Scientist: The target is the FAD assembly factor SdhE from an unclassified Nitrosomonadales bacterium, possibly just one domain of it, and the binder is a nanobody.

Target sequence: MTNIDKEIKHRSRRGLLELDLFLSGFINKGSSMMGVDDKKRLLEFLMIDDMTMLDILQKKTNPLAAHKKIVLKIESFNANALQQSRKR

Starting nanobody: QVKLEESGGGSVQTGGSLRLTCAASGRPLSIGNMGWFRQAPGKEREFVSGIILIFGITGYADSVKGRFTISRDNAKNTVDLQMNSLKPEDTAIYYCAARETRRGSLSVADADYWGQGTQVTVSS

This is the structural model for those sequences.
């Protein structure tokens, strides 16, 4: 596991269950295959405080332009996860 | 426990519309994800649409994208499936499914609760 991957994992641990639910699948299964630039964008997004992040994810406020791409990636991952059968 | 009740099924002609509703009762606040599956005669049950309730994130099977819309009403603990531009291949029993909130997976395919089903028939 690279240093950026370790930092992503550490910063993905949040104090709110809602954020853990939103992030955990993507962090554990989706982020390792990202390029370095996208991993840096993810880290920047993960530095946002819990309440602001929750407001963004619940569509109560818009993400910063720099975070829009990573928010869309996480949303698309979670939308696809809805239909995946548990075959592992 | 949680009980799921589907309504809104029926018969329509090709191109028609139907709106299905799934009402959750019992312990509905324990439910994190809901969705719709369907099963045509002689076929396996297949995913149609789902929603992550706390975020309003929706997903759709490719065969229904652009025609079906899933939505929720948190006040009534219901989830609706608006089905437009219906085709004969949409004919099936439609089942509501719900999964309790837990870490690790957002999939509704591993649902904890299932409704009894409602028949949708689309004639030529």
């Amino acid at each position: 596991m690279t240093n950026i991957d370790k930092e992503i994992k550490h910063r993905s641990r949040r104090g709110l269950l809602e954020l853990d639910l939103f992030l955990s699948g993507f962090i554990n299964k989706g982020s390792s295959m990202m390029g370095v630039d996208d991993k840096k964008r993810l880290l920047e997004f993960l530095m946002i405080d819990d309440m602001t992040m929750l407001d963004i994810l619940q569509k109560k406020t818009n993400p910063l332009a720099a975070h829009k791409k990573i928010v869309l990636k996480i949303e698309s991952f979670n939308a696809n996860a809805l239909q995946q059968s548990r075959k592992r | 426990q949680v009980k799921l009740e589907e309504s809104g099924g029926g018969s329509v002609q090709t191109g028609g519309s139907l709106r299905l509703t799934c009402a959750a009762s019992g312990r509905p606040l324990s439910i994190g994800n809901m969705g719709w599956f369907r099963q045509a005669p002689g076929k396996e049950r297949e995913f149609v649409s789902g929603i992550i309730l706390i975020f309003g994130i929706t997903g759709y099977a490719d065969s229904v994208k652009g025609r079906f819309t899933i939505s929720r009403d948190n006040a009534k603990n219901t989830v609706d499936l608006q089905m437009n531009s219906l085709k004969p291949e949409d004919t099936a029993i439609y089942y509501c499914a719900a999964r309790e909130t837990r870490r690790g997976s957002l999939s509704v395919a591993d649902a904890d609760y299932w409704g009894q089903g409602t028949q949708v028939t689309v004639s030529s």

Where is the site?

Colleague: It is mostly helical, covering target L17 to F22, a patch around L57 and Q58, and the stretch from E75 to Q83, followed by a loop bearing Q84 and R86. The nanobody meets it mainly with CDR2 and CDR3. Numbering is sequential along each chain, with no antibody scheme applied. Every structure and binding effect here is computed, not measured.

Scientist: Take the binder edits G50N/F55Y, both in CDR2. G50 grazes target L82, while F55 lies against E18, F22, L57 and Q58. What happens?

Colleague: The variant is predicted to bind far worse and has no reliable pose. Asparagine may crowd position 50, or tyrosine's hydroxyl may suit those largely greasy surroundings poorly. The pair can't tell us which.

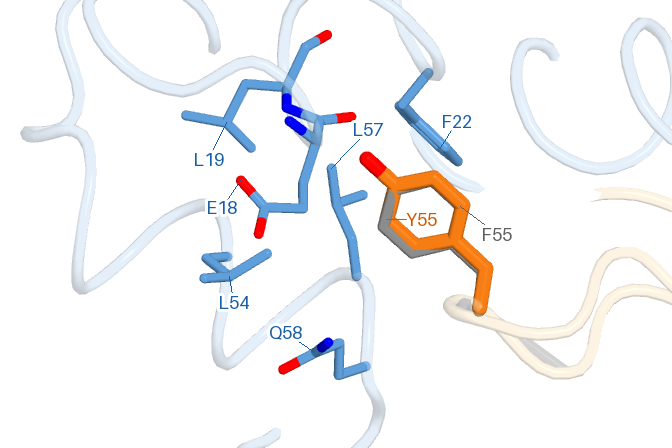
F55Y laid onto the starting pose near target F22, L57 and Q58, with the old side chain gray, the new one orange and target residues blue. Throughout, dashed lines are the polar contacts of just the one model drawn; the text follows the consensus of the predictions, so the two can differ.

Scientist: What about I52L? This CDR2 isoleucine touches target N78 and L82.

Colleague: It comes out behind in the prediction. L52 meets target L21 instead, while binder F55 gains L54 and binder L106 gains L21 and A81. Leucine is equally large but branches farther from the backbone, so shape probably matters here.

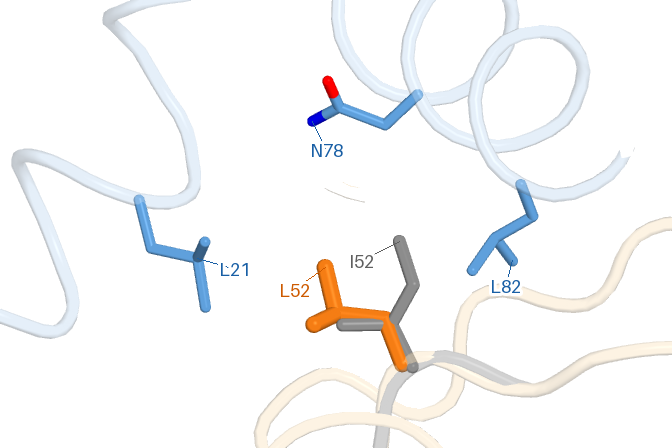
I52L with target L21, N78 and L82.

Scientist: And I52V, at that same contact with N78 and L82?

Colleague: That is a much poorer predicted binder, with no dependable placement. Valine keeps isoleucine's branching but is a carbon shorter, which suggests that reach matters too.

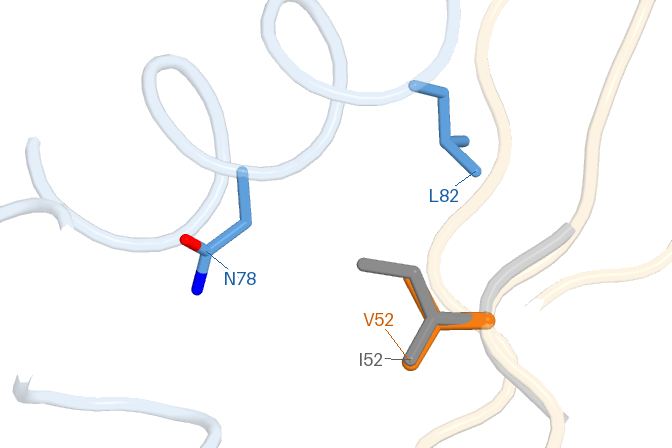
I52V laid onto the starting pose beside target N78 and L82.

Scientist: In CDR3, binder D110 rests against target R86. How does D110L fare?

Colleague: It is predicted to destabilize the complex severely, and no clear pose emerges. Leucine removes a negative charge beside an arginine, a likely source of attraction.

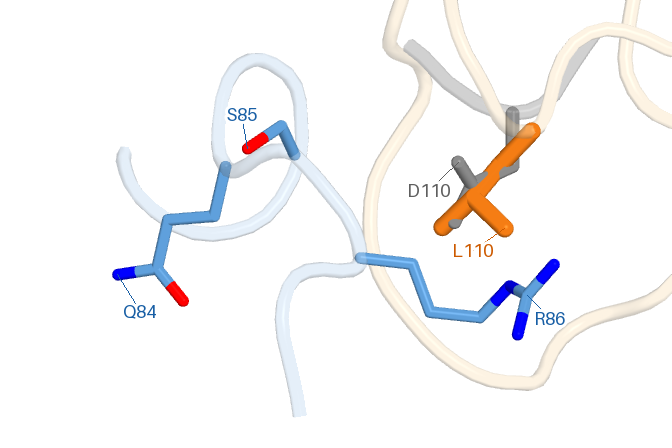
D110L laid onto the starting pose near target Q84, S85 and R86.

Scientist: What does I52N do in place of the isoleucine touching N78 and L82?

Colleague: The prediction puts it far behind, without a settled pose. A polar amide is probably a poor partner for target L82. With leucine and valine also falling short, the position seems to need isoleucine's size, shape and greasiness together.

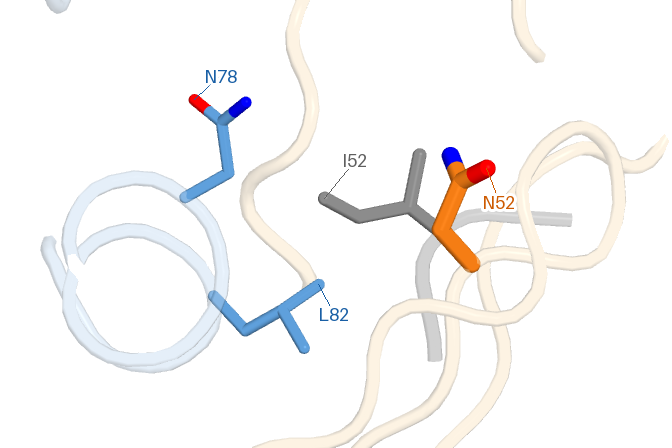
I52N with target N78 and L82.

Scientist: Then G50T alone, changing the glycine that only brushes target L82?

Colleague: It is predicted to be highly damaging, leaving the pose uncertain. There may be no room for threonine, or the backbone may need glycine's flexibility. Either could also apply to G50N, so we can't blame the earlier result on F55Y.

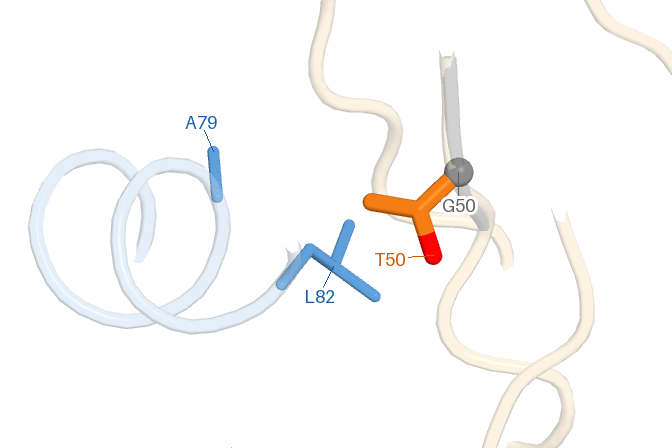
G50T laid onto the starting pose near target A79 and L82.

Scientist: How about F55I, replacing the ring against target E18, F22, L57 and Q58?

Colleague: Predicted binding is much worse, and the binder finds no convincing position. Isoleucine is still hydrophobic, but probably can't span the surface that a flat aromatic ring covers.

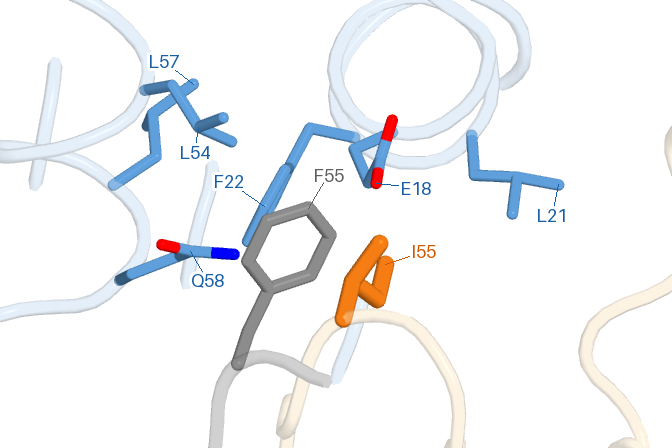
F55I with target E18, L21, F22, L54, L57 and Q58.

Scientist: Binder L106 in CDR3 touches target N78. What comes of L106D?

Colleague: This variant is a better predicted binder and becomes the current lead. The pose shifts, bringing D106 against target G25 and K29. Binder E44 forms a salt bridge with K87, and F55 trades Q58 for L19. Binder I57 loses N78, and V108 loses its backbone hydrogen bond with L82. An acid near lysine may be favorable, but with so much moving, the cause is hard to isolate.

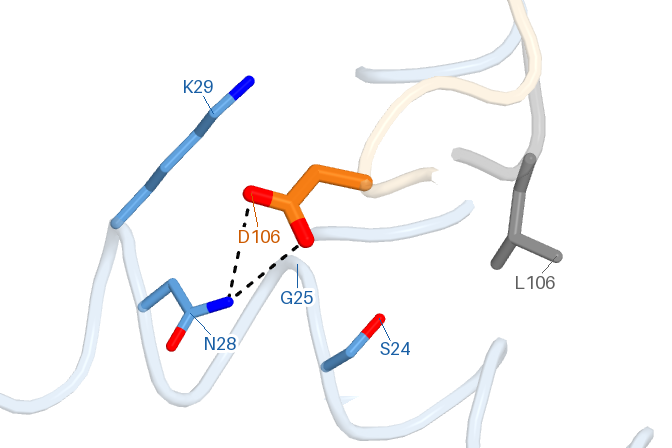
L106D, with the old binder laid onto the new pose, near target S24, G25, N28 and K29.

Scientist: Next is R102N, a CDR3 arginine that only skims target L21.

Colleague: It is predicted to bind worse than the current lead. N102 skims L21 just as lightly. Binder F55 swaps L19 back for Q58, and the E44 bridge to K87 disappears. The local contact doesn't explain the drop, though arginine might support the loop's shape.

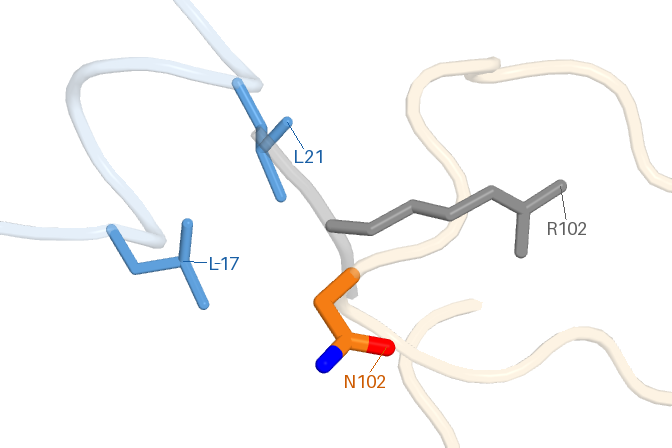
R102N with target L17 and L21.

Scientist: What about P28T/I57V? Binder P28 in CDR1 has no lasting target contact, and I57 in CDR2 meets F22, E75 and A79.

Colleague: The pair comes out ahead in the prediction, so both edits join L106D in the current lead. T28 makes no lasting contact either. V57 keeps isoleucine's partners and adds N78, and binder F55 regains Q58, although the E44 bridge to K87 and a backbone hydrogen bond from binder Y60 to Q83 are lost. Valine may seat CDR2 more closely, or removing proline may relax CDR1, but neither edit can be credited alone.

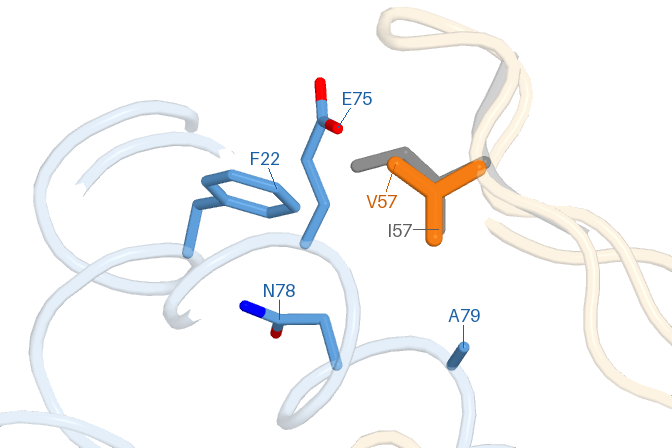
I57V with target F22, E75, N78 and A79.

Scientist: And S105P/D106E in CDR3? S105 brushes target R86, and D106 now has no consistent partner.

Colleague: Together they are predicted to be very damaging, with no trustworthy pose. Proline restricts the backbone and glutamate moves the charge outward. Either might disturb the loop.

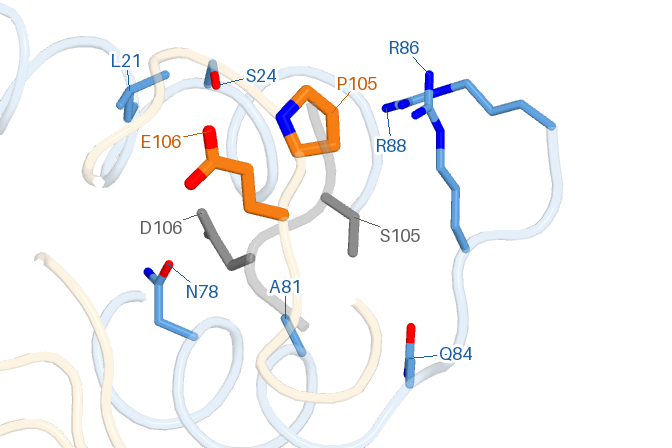
S105P/D106E laid onto the current lead's pose near target L21, N78, A81 and R86.

Scientist: Binder V108, also in CDR3, is now only lightly in contact with target L82. What does V108L do?

Colleague: It is predicted to stabilize the complex and is carried into the current lead. L108 nestles against L82 and restores the backbone-to-backbone hydrogen bond, while binder D110 gains a salt bridge with R86. The longer side chain probably closes a gap and steadies this end of CDR3.

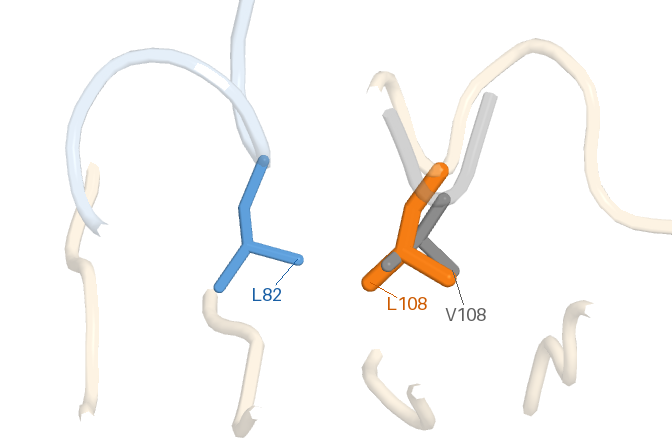
V108L with target L82.

Scientist: Binder R103 in CDR3 forms a salt bridge with target D20 and leans on L21. How about R103M?

Colleague: That makes a poorer predicted binder. M103 keeps L21 but loses the bridge, and binder F55 loses L19. Methionine can mimic arginine's greasy stem, so the missing charge is the likely cost.

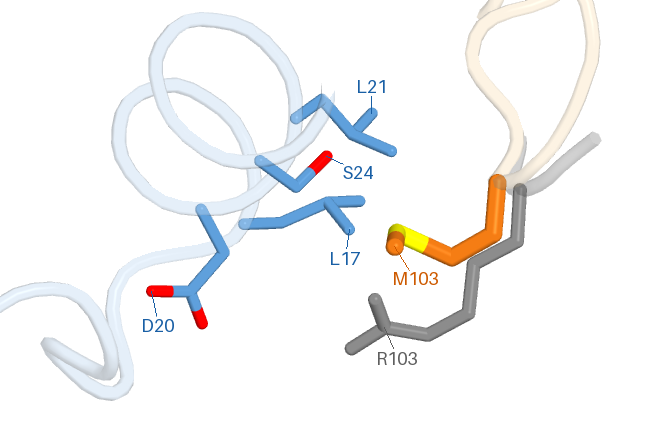
R103M with target L17, D20, L21 and S24.

Scientist: What of A109V, where the CDR3 alanine grazes target Q84 and R86?

Colleague: It is predicted to be tolerated, about level with the current lead, and isn't kept. V109 makes only glancing contact with L82 through S85, apparently too little to matter.

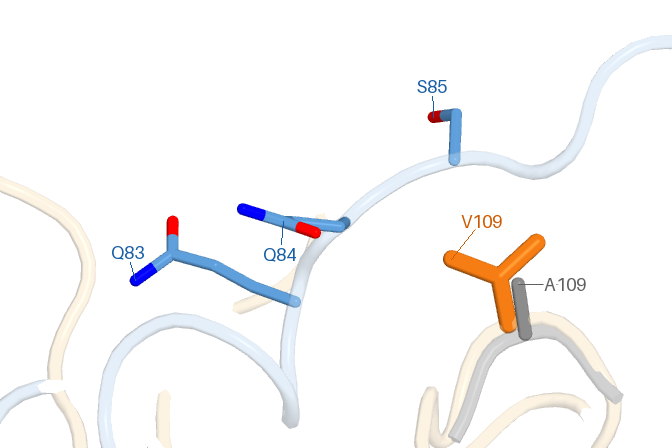
A109V with target Q83, Q84 and S85.

Scientist: Consider F55M/D106L. Binder F55 now touches target E18, L19, F22, L54, L57 and Q58, and D106 touches A81.

Colleague: The variant falls far behind in the prediction. M55 reaches only F22 and N78, while L106 touches N78 and A81. Binder I52 and V57 both lose F22, and the D110 bridge to R86 breaks. Losing the ring plausibly loosens CDR2, consistent with F55I, but this also reverses the favorable L106D, so both edits may contribute.

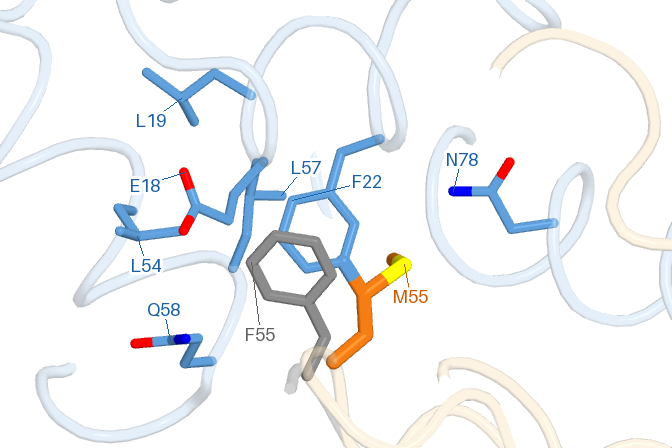
F55M with target E18, L19, F22, L54, L57, Q58 and N78.

Scientist: Binder I54 in CDR2 lies against target E18, and its backbone hydrogen-bonds to Q58. What happens with I54D?

Colleague: It is predicted to bind much worse, and no reliable pose remains. Aspartate could in principle keep the backbone bond, but it puts a negative charge beside a glutamate, so repulsion and lost packing are likely reasons.

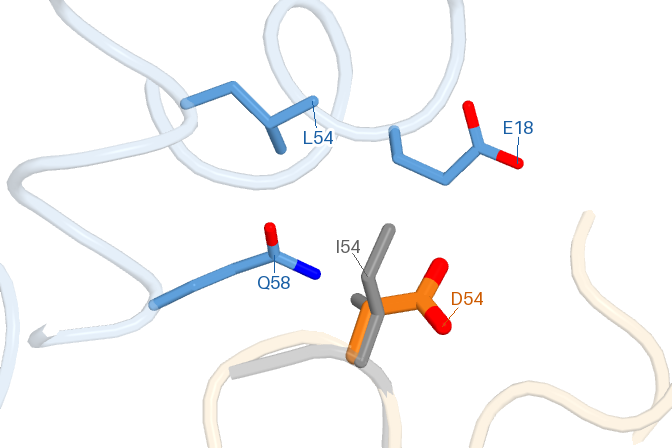
I54D laid onto the current lead's pose near target E18, L54 and Q58.

Scientist: And A109I, at the alanine that brushes target Q84 and R86?

Colleague: Predicted binding is essentially unchanged, and the current lead stays. I109 does settle against S85, but as with valine, extra hydrocarbon seems to earn little at this polar edge.

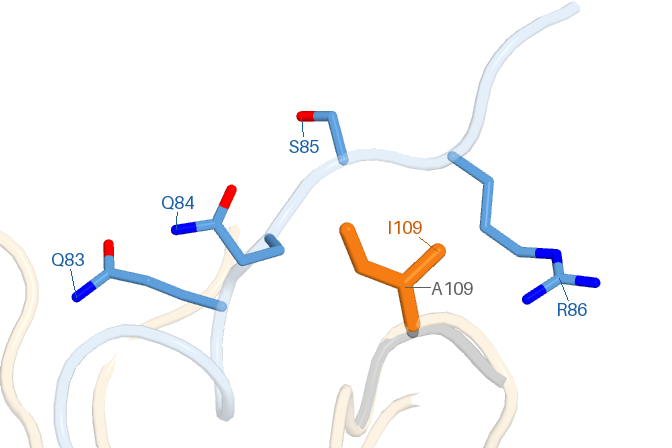
A109I with target Q83, Q84, S85 and R86.

Scientist: Which design is best overall?

Colleague: The one carrying P28T/I57V/L106D/V108L. It is a far better predicted binder than the start, and its interface is modelled with confidence.

Final nanobody: QVKLEESGGGSVQTGGSLRLTCAASGRTLSIGNMGWFRQAPGKEREFVSGIILIFGVTGYADSVKGRFTISRDNAKNTVDLQMNSLKPEDTAIYYCAARETRRGSDSLADADYWGQGTQVTVSS

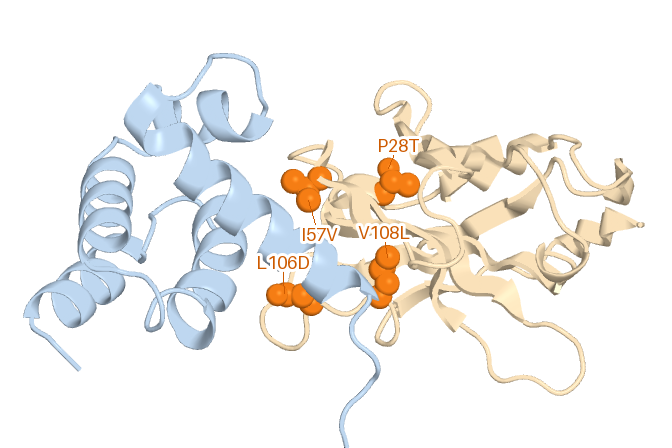
The final complex, with the target pale blue, the binder pale orange and side chains that differ from the start shown as orange spheres.

Scientist: So what does this target want from a binder?

Colleague: The predictions favor a closely fitted hydrophobic CDR2. That means phenylalanine at binder position 55 against target F22, L54 and L57, isoleucine at 52 against F22, N78 and L82, and isoleucine over an acid at 54, beside E18. Glycine is favored at 50, and valine fits at 57, though it only appears alongside P28T. Target L82 is a hub, also met by binder N33, F47 and L108, where leucine is preferred to valine.

In CDR3, the predictions favor complementary charges, with binder R103 facing target D20 and D110 facing R86, while S107 hydrogen-bonds to the backbone of Q84. Aspartate is preferred to leucine at 106, although its partners vary, and arginine to asparagine at 102. Position 109 accepts larger hydrophobic residues with no predicted gain. The changes to avoid are reshaping I52, replacing the F55 ring with an aliphatic chain, enlarging G50, putting an acid next to target E18, combining S105P with D106E, and removing the charge at 103 or 110.